# Recognition of the Death on curing protein by a minibinder

The target was the Death on curing protein from Rhizobiaceae.

Target sequence: MPAEAIIKFNRQQVALTEENYALLFPEKLDGAIMRPQNSFYYDGNSDVVSLSVNLMLSVASAHAFEQGNKRTGFVSGYAFLLSNGYDIRADLLDSAYLGQAFTDLIKRVRTASEFEAILKANVFAV

Starting binder sequence: MTLLEQLEQKIANLTKKYMKAIRKARKEIGSGPSLDLDLFALLVLFSAKILHAIIRYMREAAQ

Co-folded model of the target and the binder:
């Protein structure tokens, strides 16, 4: 996932809420992008859904932006999934459940394995 | 209507629908840097629908 795309996602997210855009720590964003790559190369993880969730958490947790880090994390992982030939069923996307499940994941109320299971049950090849 | 005009209309309709809900949720929560869980879910859902529409357009345009 290119850093430029993630930056554009953050700009869009903060514009929706009239929050300020700033990339405070570009090096933290670069580190967040590398985490799913490292999982692929060192852990042998080729599961696109697992890598998508890794990217979501990595960007959401890095706090590279002034505002909108969690929202940016989710959108980045979803775009990664789409770019790798998978999409999420519309009935999950049309519900508030997915956003709440992601928030629970960030708050550590829900495990990464549990969130991956939700996605895996609802993804399809495009 | 062109494929691009159809995408633009879909984005405009989604924006109109979700910005009404987003503004209502912000008003009920108040202003500030922290986001309520419900507002976060609305923002994520809206973004997912926009991306879905864009990807569908790109696939159709490539045919």
């Amino acid at each position: 996932m290119p850093a430029e795309a993630i930056i554009k996602f953050n700009r869009q997210q903060v514009a929706l809420t009239e929050e300020n855009y700033a990339l405070l720590f570009p090096e933290k964003l670069d580190g967040a992008i590398m985490r799913p790559q490292n999982s692929f190369y060192y852990d042998g993880n080729s599961d696109v859904v697992s890598l998508s969730v890794n990217l979501m958490l990595s960007v959401a947790s890095a706090h590279a932006f002034e505002q909108g880090n969690k929202r940016t994390g989710f959108v980045s992982g979803y775009a990664f999934l789409l770019s790798n030939g998978y999409d999420i069923r519309a009935d999950l996307l049309d519900s508030a459940y997915l956003g709440q499940a992601f928030t629970d994941l960030i708050k550590r109320v829900r495990t990464a394995s549990e969130f991956e299971a939700i996605l895996k049950a609802n993804v399809f090849a495009v | 209507m062109t494929l691009l005009e159809q995408l633009e209309q879909k984005i405009a309709n989604l924006t109109k629908k979700y910005m009404k809900a987003i503004r209502k949720a912000r008003k009920e929560i108040g202003s500030g840097p922290s986001l309520d869980l419900d507002l976060f879910a609305l923002l994520v859902l809206f973004s997912a629908k926009i991306l879905h529409a864009i990807i569908r357009y790109m696939r159709e345009a490539a045919q």

All structures and binding effects described here were predicted by computation, and none was measured in an experiment.

## The early turns of helix 2

The first variant, F40I, was predicted to destabilize the complex severely relative to the starting design, which remained the reference (the best design so far). Binder Phe40 had rested against target Lys70, Arg71 and Phe102, whereas with isoleucine no reliable binding arrangement emerged. A flat ring can lie along the hydrocarbon stems of lysine and arginine, and a shorter, branched side chain probably could not do so here.

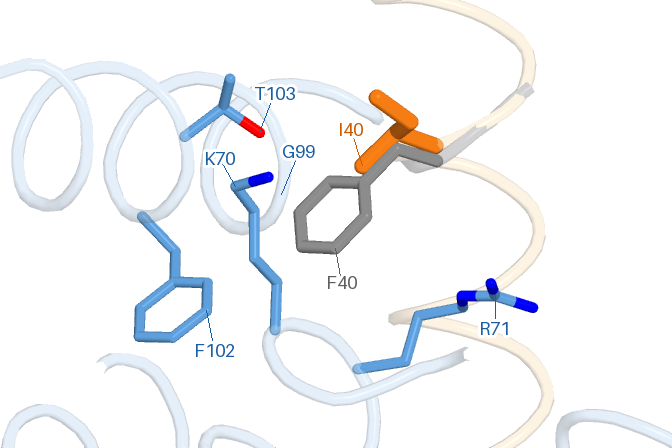
F40I, with the old side chain in gray, the new one in orange, and target residues including Lys70, Arg71 and Phe102 in blue. Dashes in these pictures mark polar contacts in a single prediction; the discussion ignores those that don't recur across predictions.

Next door, L39I was predicted to stabilize the complex greatly and was carried into a new reference. Binder Leu39 had made no consistent contact, and Ile39 only grazed target Thr17, but the whole binder shifted. On helix 1, Met19 and Ile22 reached target Leu16, and Arg23 took over from Arg26 in a salt bridge with target Glu18. Binder Leu37 and Ala41 left target Thr103 and Gly99, respectively. The benefit seemed to come from this repositioning more than from Ile39's own contact.

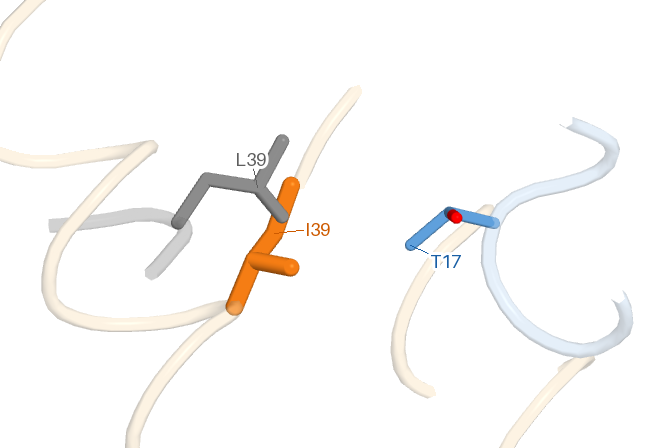
L39I beside target Thr17.

The double replacement A41L/L43F was predicted to destabilize the complex strongly and was dropped. In the reference, binder Ala41 lay at the fringe of target Leu93 and Ser95, while Leu43 nestled among target Gln13, Leu16, Thr17 and Arg71. With both enlarged, the binder could not be placed with confidence. Crowding was a plausible cause, although neither replacement could be blamed individually.

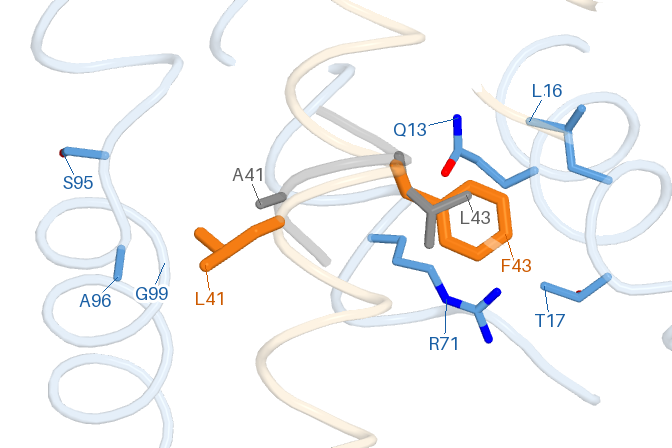
A41L/L43F with target residues including Gln13, Leu16, Arg71 and Ser95.

## Around target Gln13 to Glu18

On helix 1, R23N was predicted to destabilize the complex, so arginine stayed. Its salt bridge with target Glu18 gave way to a marginal contact from the shorter, neutral asparagine. Binder Met19 gained contact with that glutamate, but Leu43 lost target Gln13 and Thr17. Removing a positive charge beside an acidic residue probably contributed to the penalty.

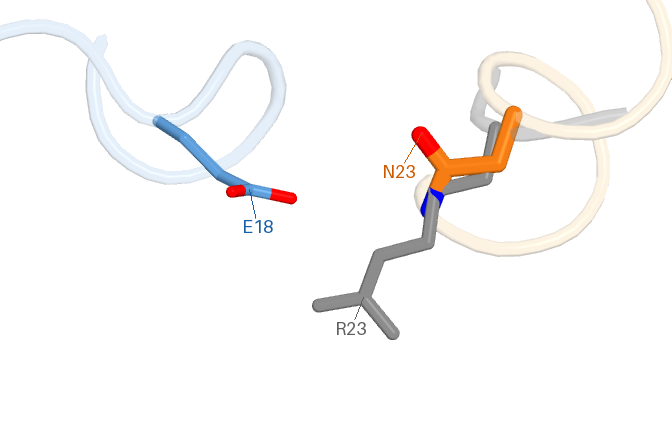
R23N beside target Glu18.

A large stabilization of the complex was predicted for L43V, and this variant became the reference. Valine kept the leucine's contacts with target Gln13 and Arg71 but gave up those with Leu16 and Thr17. Elsewhere, binder Met19 met target Glu18, and binder Ser47 lost its hydrogen bond to target Gln13. These contacts did not readily explain the gain, though a smaller side chain may have fitted a tight space more comfortably.

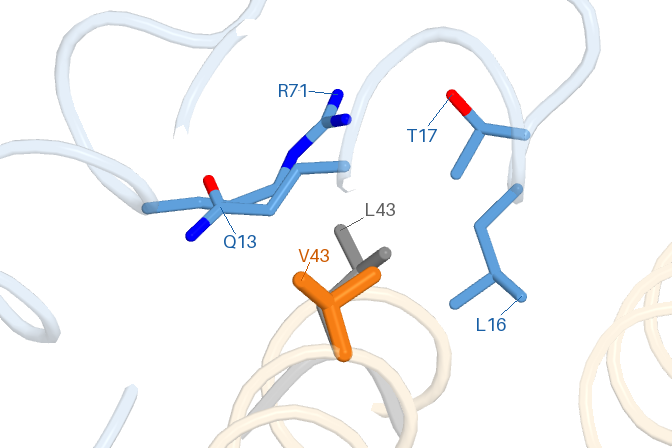
L43V among target Gln13, Leu16, Thr17 and Arg71.

## The site between target Arg71 and Phe102

F40W was predicted to destabilize the complex greatly and was not retained. By this stage binder Phe40 lay against target Lys70, Arg71, Phe74, Gly99 and Phe102. Tryptophan preserved aromatic character but yielded no dependable model of the complex, suggesting that its fused rings were too large for the site.

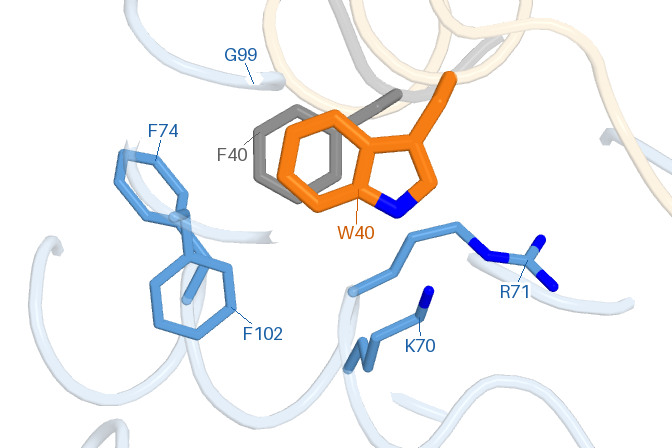
F40W with target Lys70, Arg71, Phe74, Gly99 and Phe102.

For F40Y, too, the prediction was a severe destabilization. Tyrosine adds only a hydroxyl, yet the binder no longer had a well-defined position. That group may have lacked room or a hydrogen-bond partner among the surrounding residues. Phenylalanine stayed in the reference, apparently suited to the site in both shape and nonpolar character.

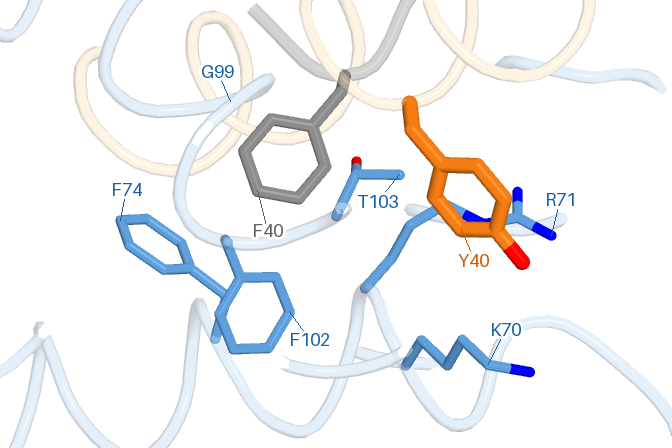
F40Y with target residues including Arg71, Phe74 and Phe102.

## Helix 2 along target Tyr78 to Ser95

H52M was predicted to destabilize the complex sharply, leaving the reference unchanged. Binder His52 had formed hydrogen bonds with target Tyr78 and Asp87 while leaning on Leu82. The methionine variant gave no trustworthy arrangement. Methionine offers hydrophobic surface but cannot reproduce the hydrogen bonding of histidine's ring nitrogens, which was the likely shortcoming.

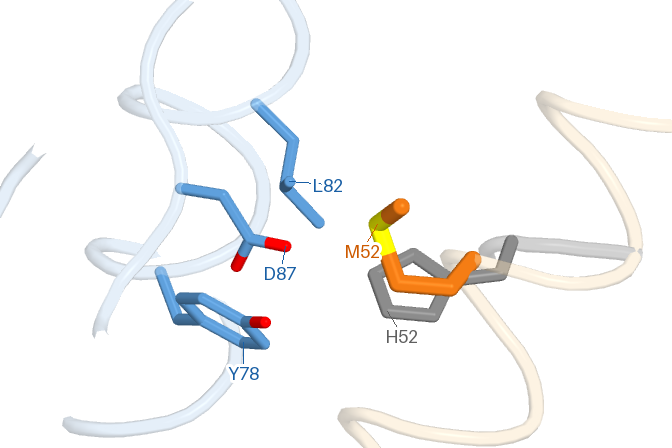
H52M near target Tyr78, Leu82 and Asp87.

With L45H, the complex was predicted to be much less stable, and leucine was kept. Binder Leu45 had contacted target Leu93 and Asp94. Histidine stayed against Asp94 and formed hydrogen bonds to it and to the Leu93 backbone, while binder Ser47 regained its bond to target Gln13. However, binder Leu37 lost target Ala96, Val43 lost target Gln13, and His52 lost its bond to target Tyr78. The new hydrogen bonds apparently did not repay the lost nonpolar packing and the wider disturbance.

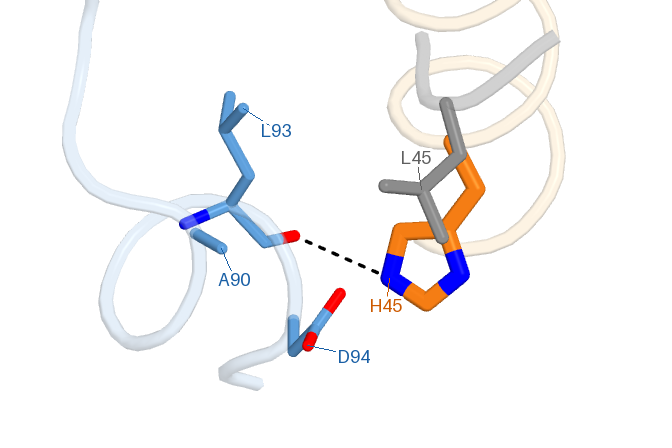
L45H near target Ala90, Leu93 and Asp94.

A41G left the predicted stability essentially unchanged and was not adopted. Glycine gave up the alanine's faint contacts with target Leu93 and Ser95, and binder Val44 also parted from target Leu93. The alanine methyl group therefore seemed to contribute little.

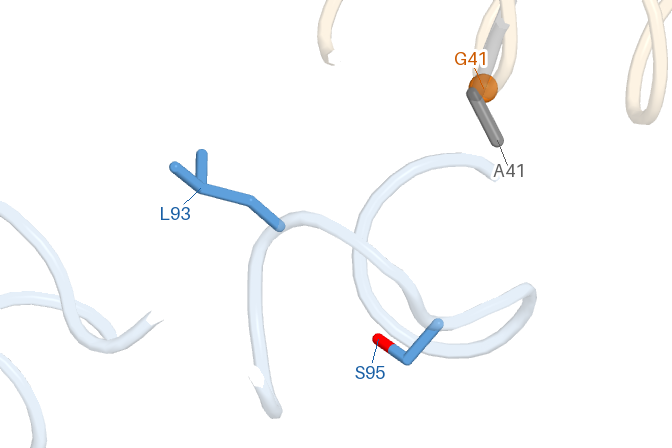
A41G beside target Leu93 and Ser95.

L45K was predicted to destabilize the complex, though less than L45H, and was also set aside. Lysine remained against target Asp94 without forming a salt bridge and lost target Leu93, while binder Leu37 again lost target Ala96. Both replacements suggested that hydrophobic contact with Leu93 mattered more at this position than offering a polar partner to Asp94.

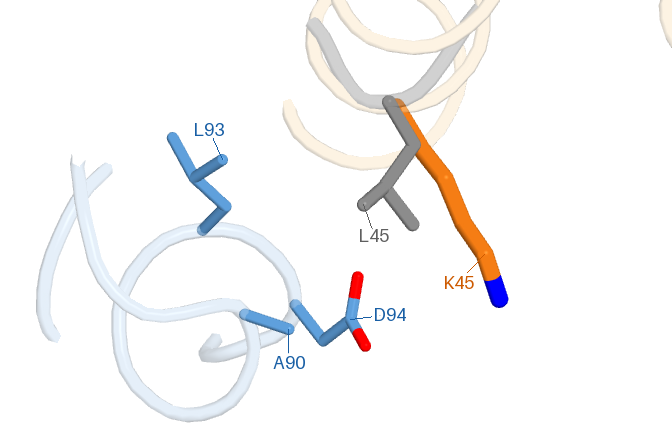
L45K near target Ala90, Leu93 and Asp94.

## Both helices around target Leu16 to Glu18

F46Q was predicted to destabilize the complex greatly and was discarded. Binder Phe46 had lain against target Leu16, and with glutamine no reliable placement was found. A polar amide probably made a poor cover for the leucine, although the ring may also have supported the binder's own fold.

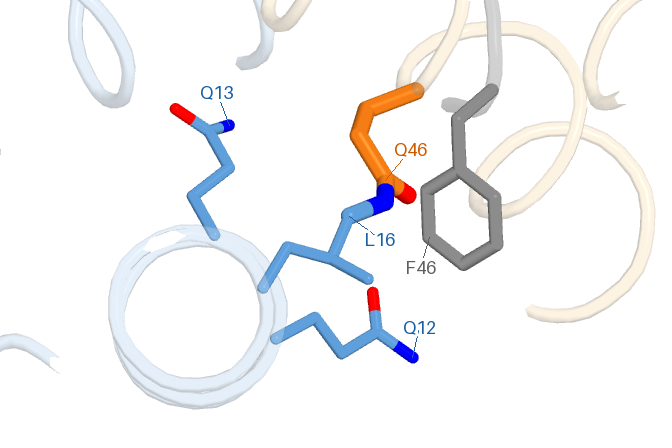
F46Q with target Gln12, Gln13 and Leu16.

No appreciable change in stability was predicted for R23K, and the reference kept arginine. Lysine only brushed target Glu18 where arginine had formed a salt bridge, and binder Met19 lost its contact with the same residue. Taken with R23N, this suggested that a positive charge near Glu18 mattered more than a precisely formed bridge.

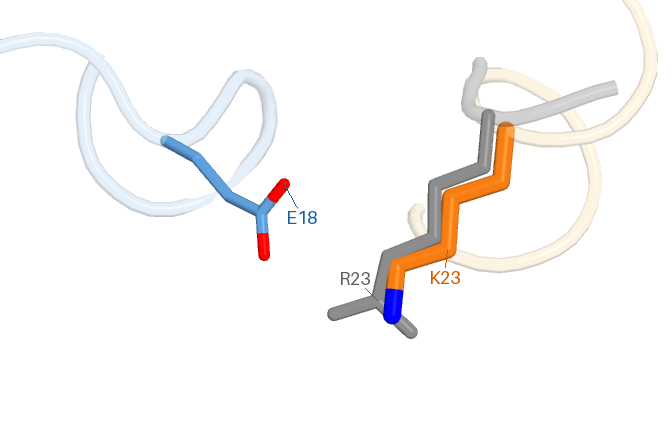
R23K beside target Glu18.

The I39E variant was predicted to destabilize the complex severely and went no further. Binder Ile39 made only glancing contact with target Thr17 and Arg71, yet glutamate left the binding arrangement unresolved despite the positive charge nearby. Such light contacts did not explain the loss. Since leucine had also fared much worse here, the particular shape of isoleucine may have helped to seat the helices.

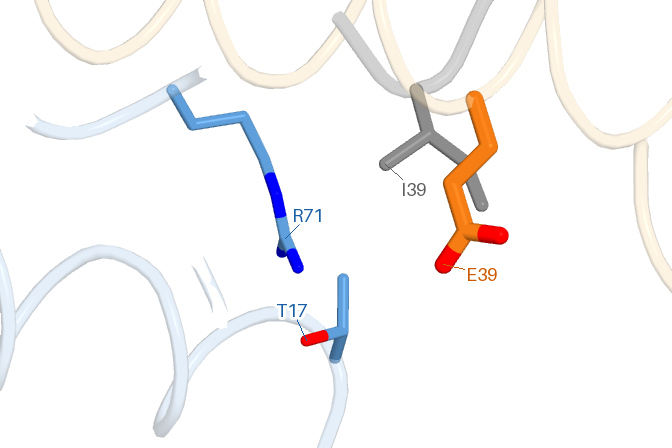
I39E near target Thr17 and Arg71.

On helix 1, I22R brought a large predicted destabilization, so isoleucine remained. Binder Ile22 had pressed against target Leu16, whereas the arginine variant could not be positioned reliably. As with F46Q, the result suggested that Leu16 needed close hydrophobic partners, even with acidic target residues nearby.

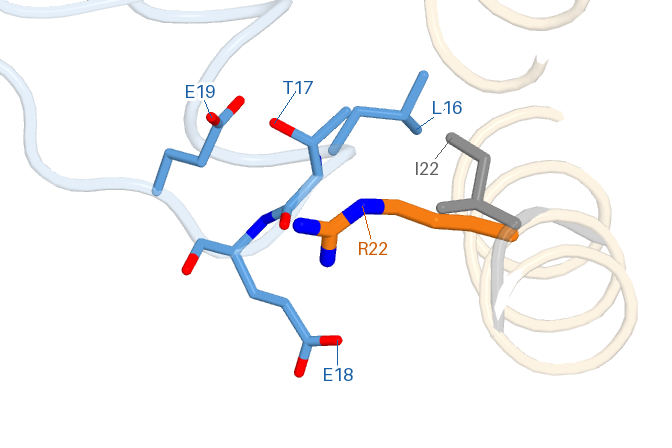
I22R laid onto the earlier design's pose, with target Leu16, Thr17, Glu18 and Glu19.

## The edges of the interface

Together, M19K/A41R were predicted to stabilize the complex, and both entered the reference. Binder Lys19 preserved the methionine's contacts with target Leu16 and Glu18. Where Ala41 had only skimmed the surface, binder Arg41 lay against target Asp94 and Ser95 and formed a salt bridge with Asp94. Binder Ile22 also gained target Thr17, while Leu37 lost target Ala96. Placing positive charges beside acidic residues plausibly helped, but neither replacement was tested alone.

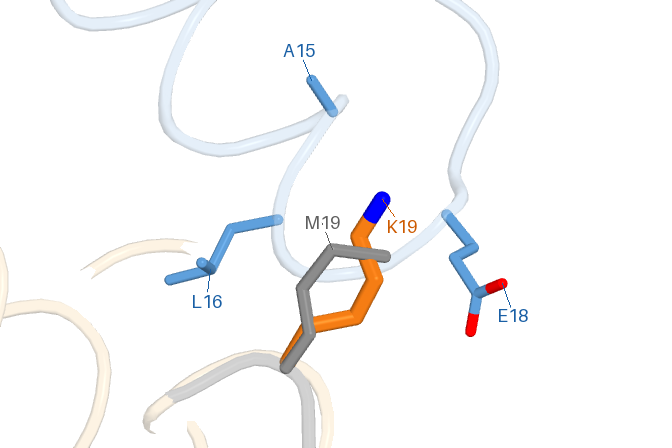
M19K with target Ala15, Leu16 and Glu18.

K19R was predicted to leave the complex about as stable as before, and lysine was retained. Arginine exchanged the contacts with target Leu16 and Glu18 for a hydrogen bond to the backbone of target Ala15. The two ways of engaging this edge appeared to be of similar value.

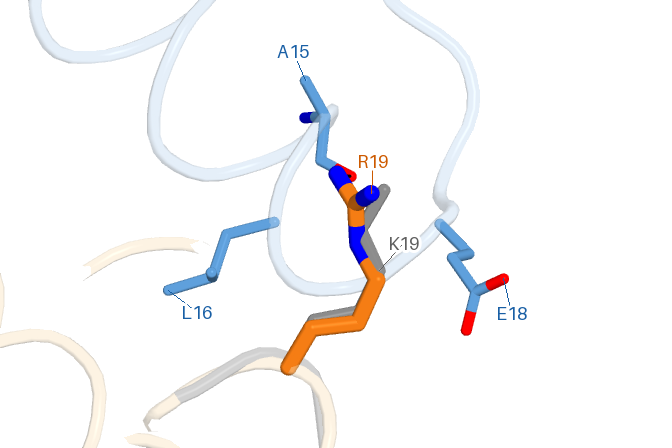
K19R with target Ala15, Leu16 and Glu18.

Toward the far end of helix 2, I55K had little effect on predicted stability and was not carried forward. Binder Ile55 had sat against target Leu82, whereas lysine made only slight contact with target Leu82 and Val126. Binder His52 gained contact with Leu82, which may have compensated.

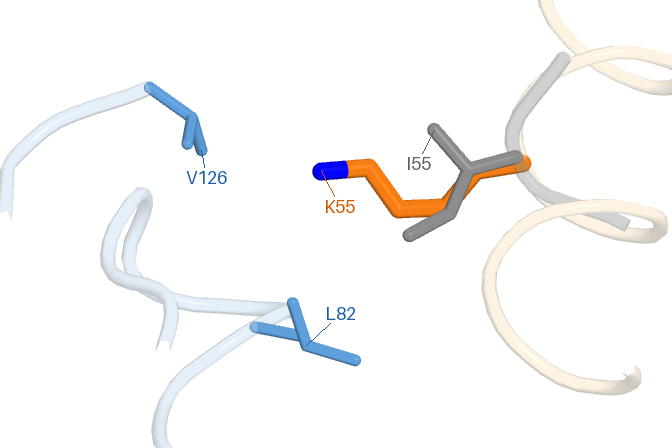
I55K near target Leu82 and Val126.

## The interface as a whole

The best design carried M19K/L39I/A41R/L43V. It was predicted to form a far more stable complex than the starting design, with a confidently modelled interface.

Final binder sequence: MTLLEQLEQKIANLTKKYKKAIRKARKEIGSGPSLDLDIFRLVVLFSAKILHAIIRYMREAAQ

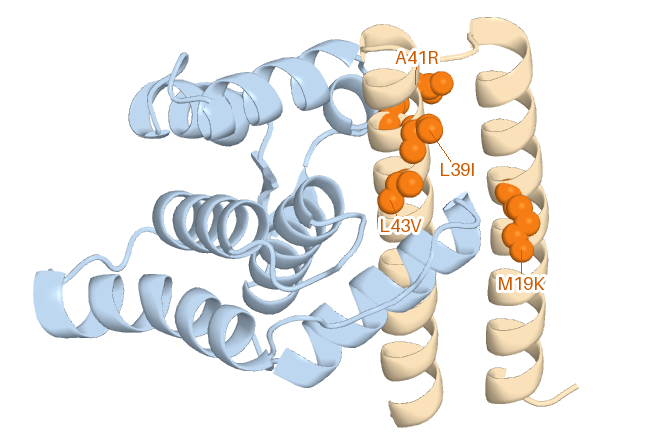
The final complex, with the target in pale blue, the binder in pale orange, and side chains that differ from the start as orange spheres.

The predictions favored a closely fitted hydrophobic core. Binder position 40 called for phenylalanine against target Lys70, Arg71, Phe74 and Phe102. Binder Ile22 and Phe46 covered target Leu16, and binder Leu45 met target Leu93. Isoleucine at 39 and valine at 43 were much preferred to leucine, although their direct contacts were modest.

Polar groups were favored at particular sites: histidine at 52 for hydrogen bonds to target Tyr78 and Asp87, and arginine or lysine at 23 near target Glu18. Binder Lys19 and Arg41, beside target Glu18 and Asp94, were favored as a pair, and positions 19, 41 and 55 each tolerated some variation.

The predictions argued against reshaping the ring at 40, enlarging 41 and 43 together, removing the charge at 23, or giving up the hydrogen bonds at 52. They also disfavored the polar or charged side chains tried at 22, 39, 45 and 46, even where a complementary target residue lay close by.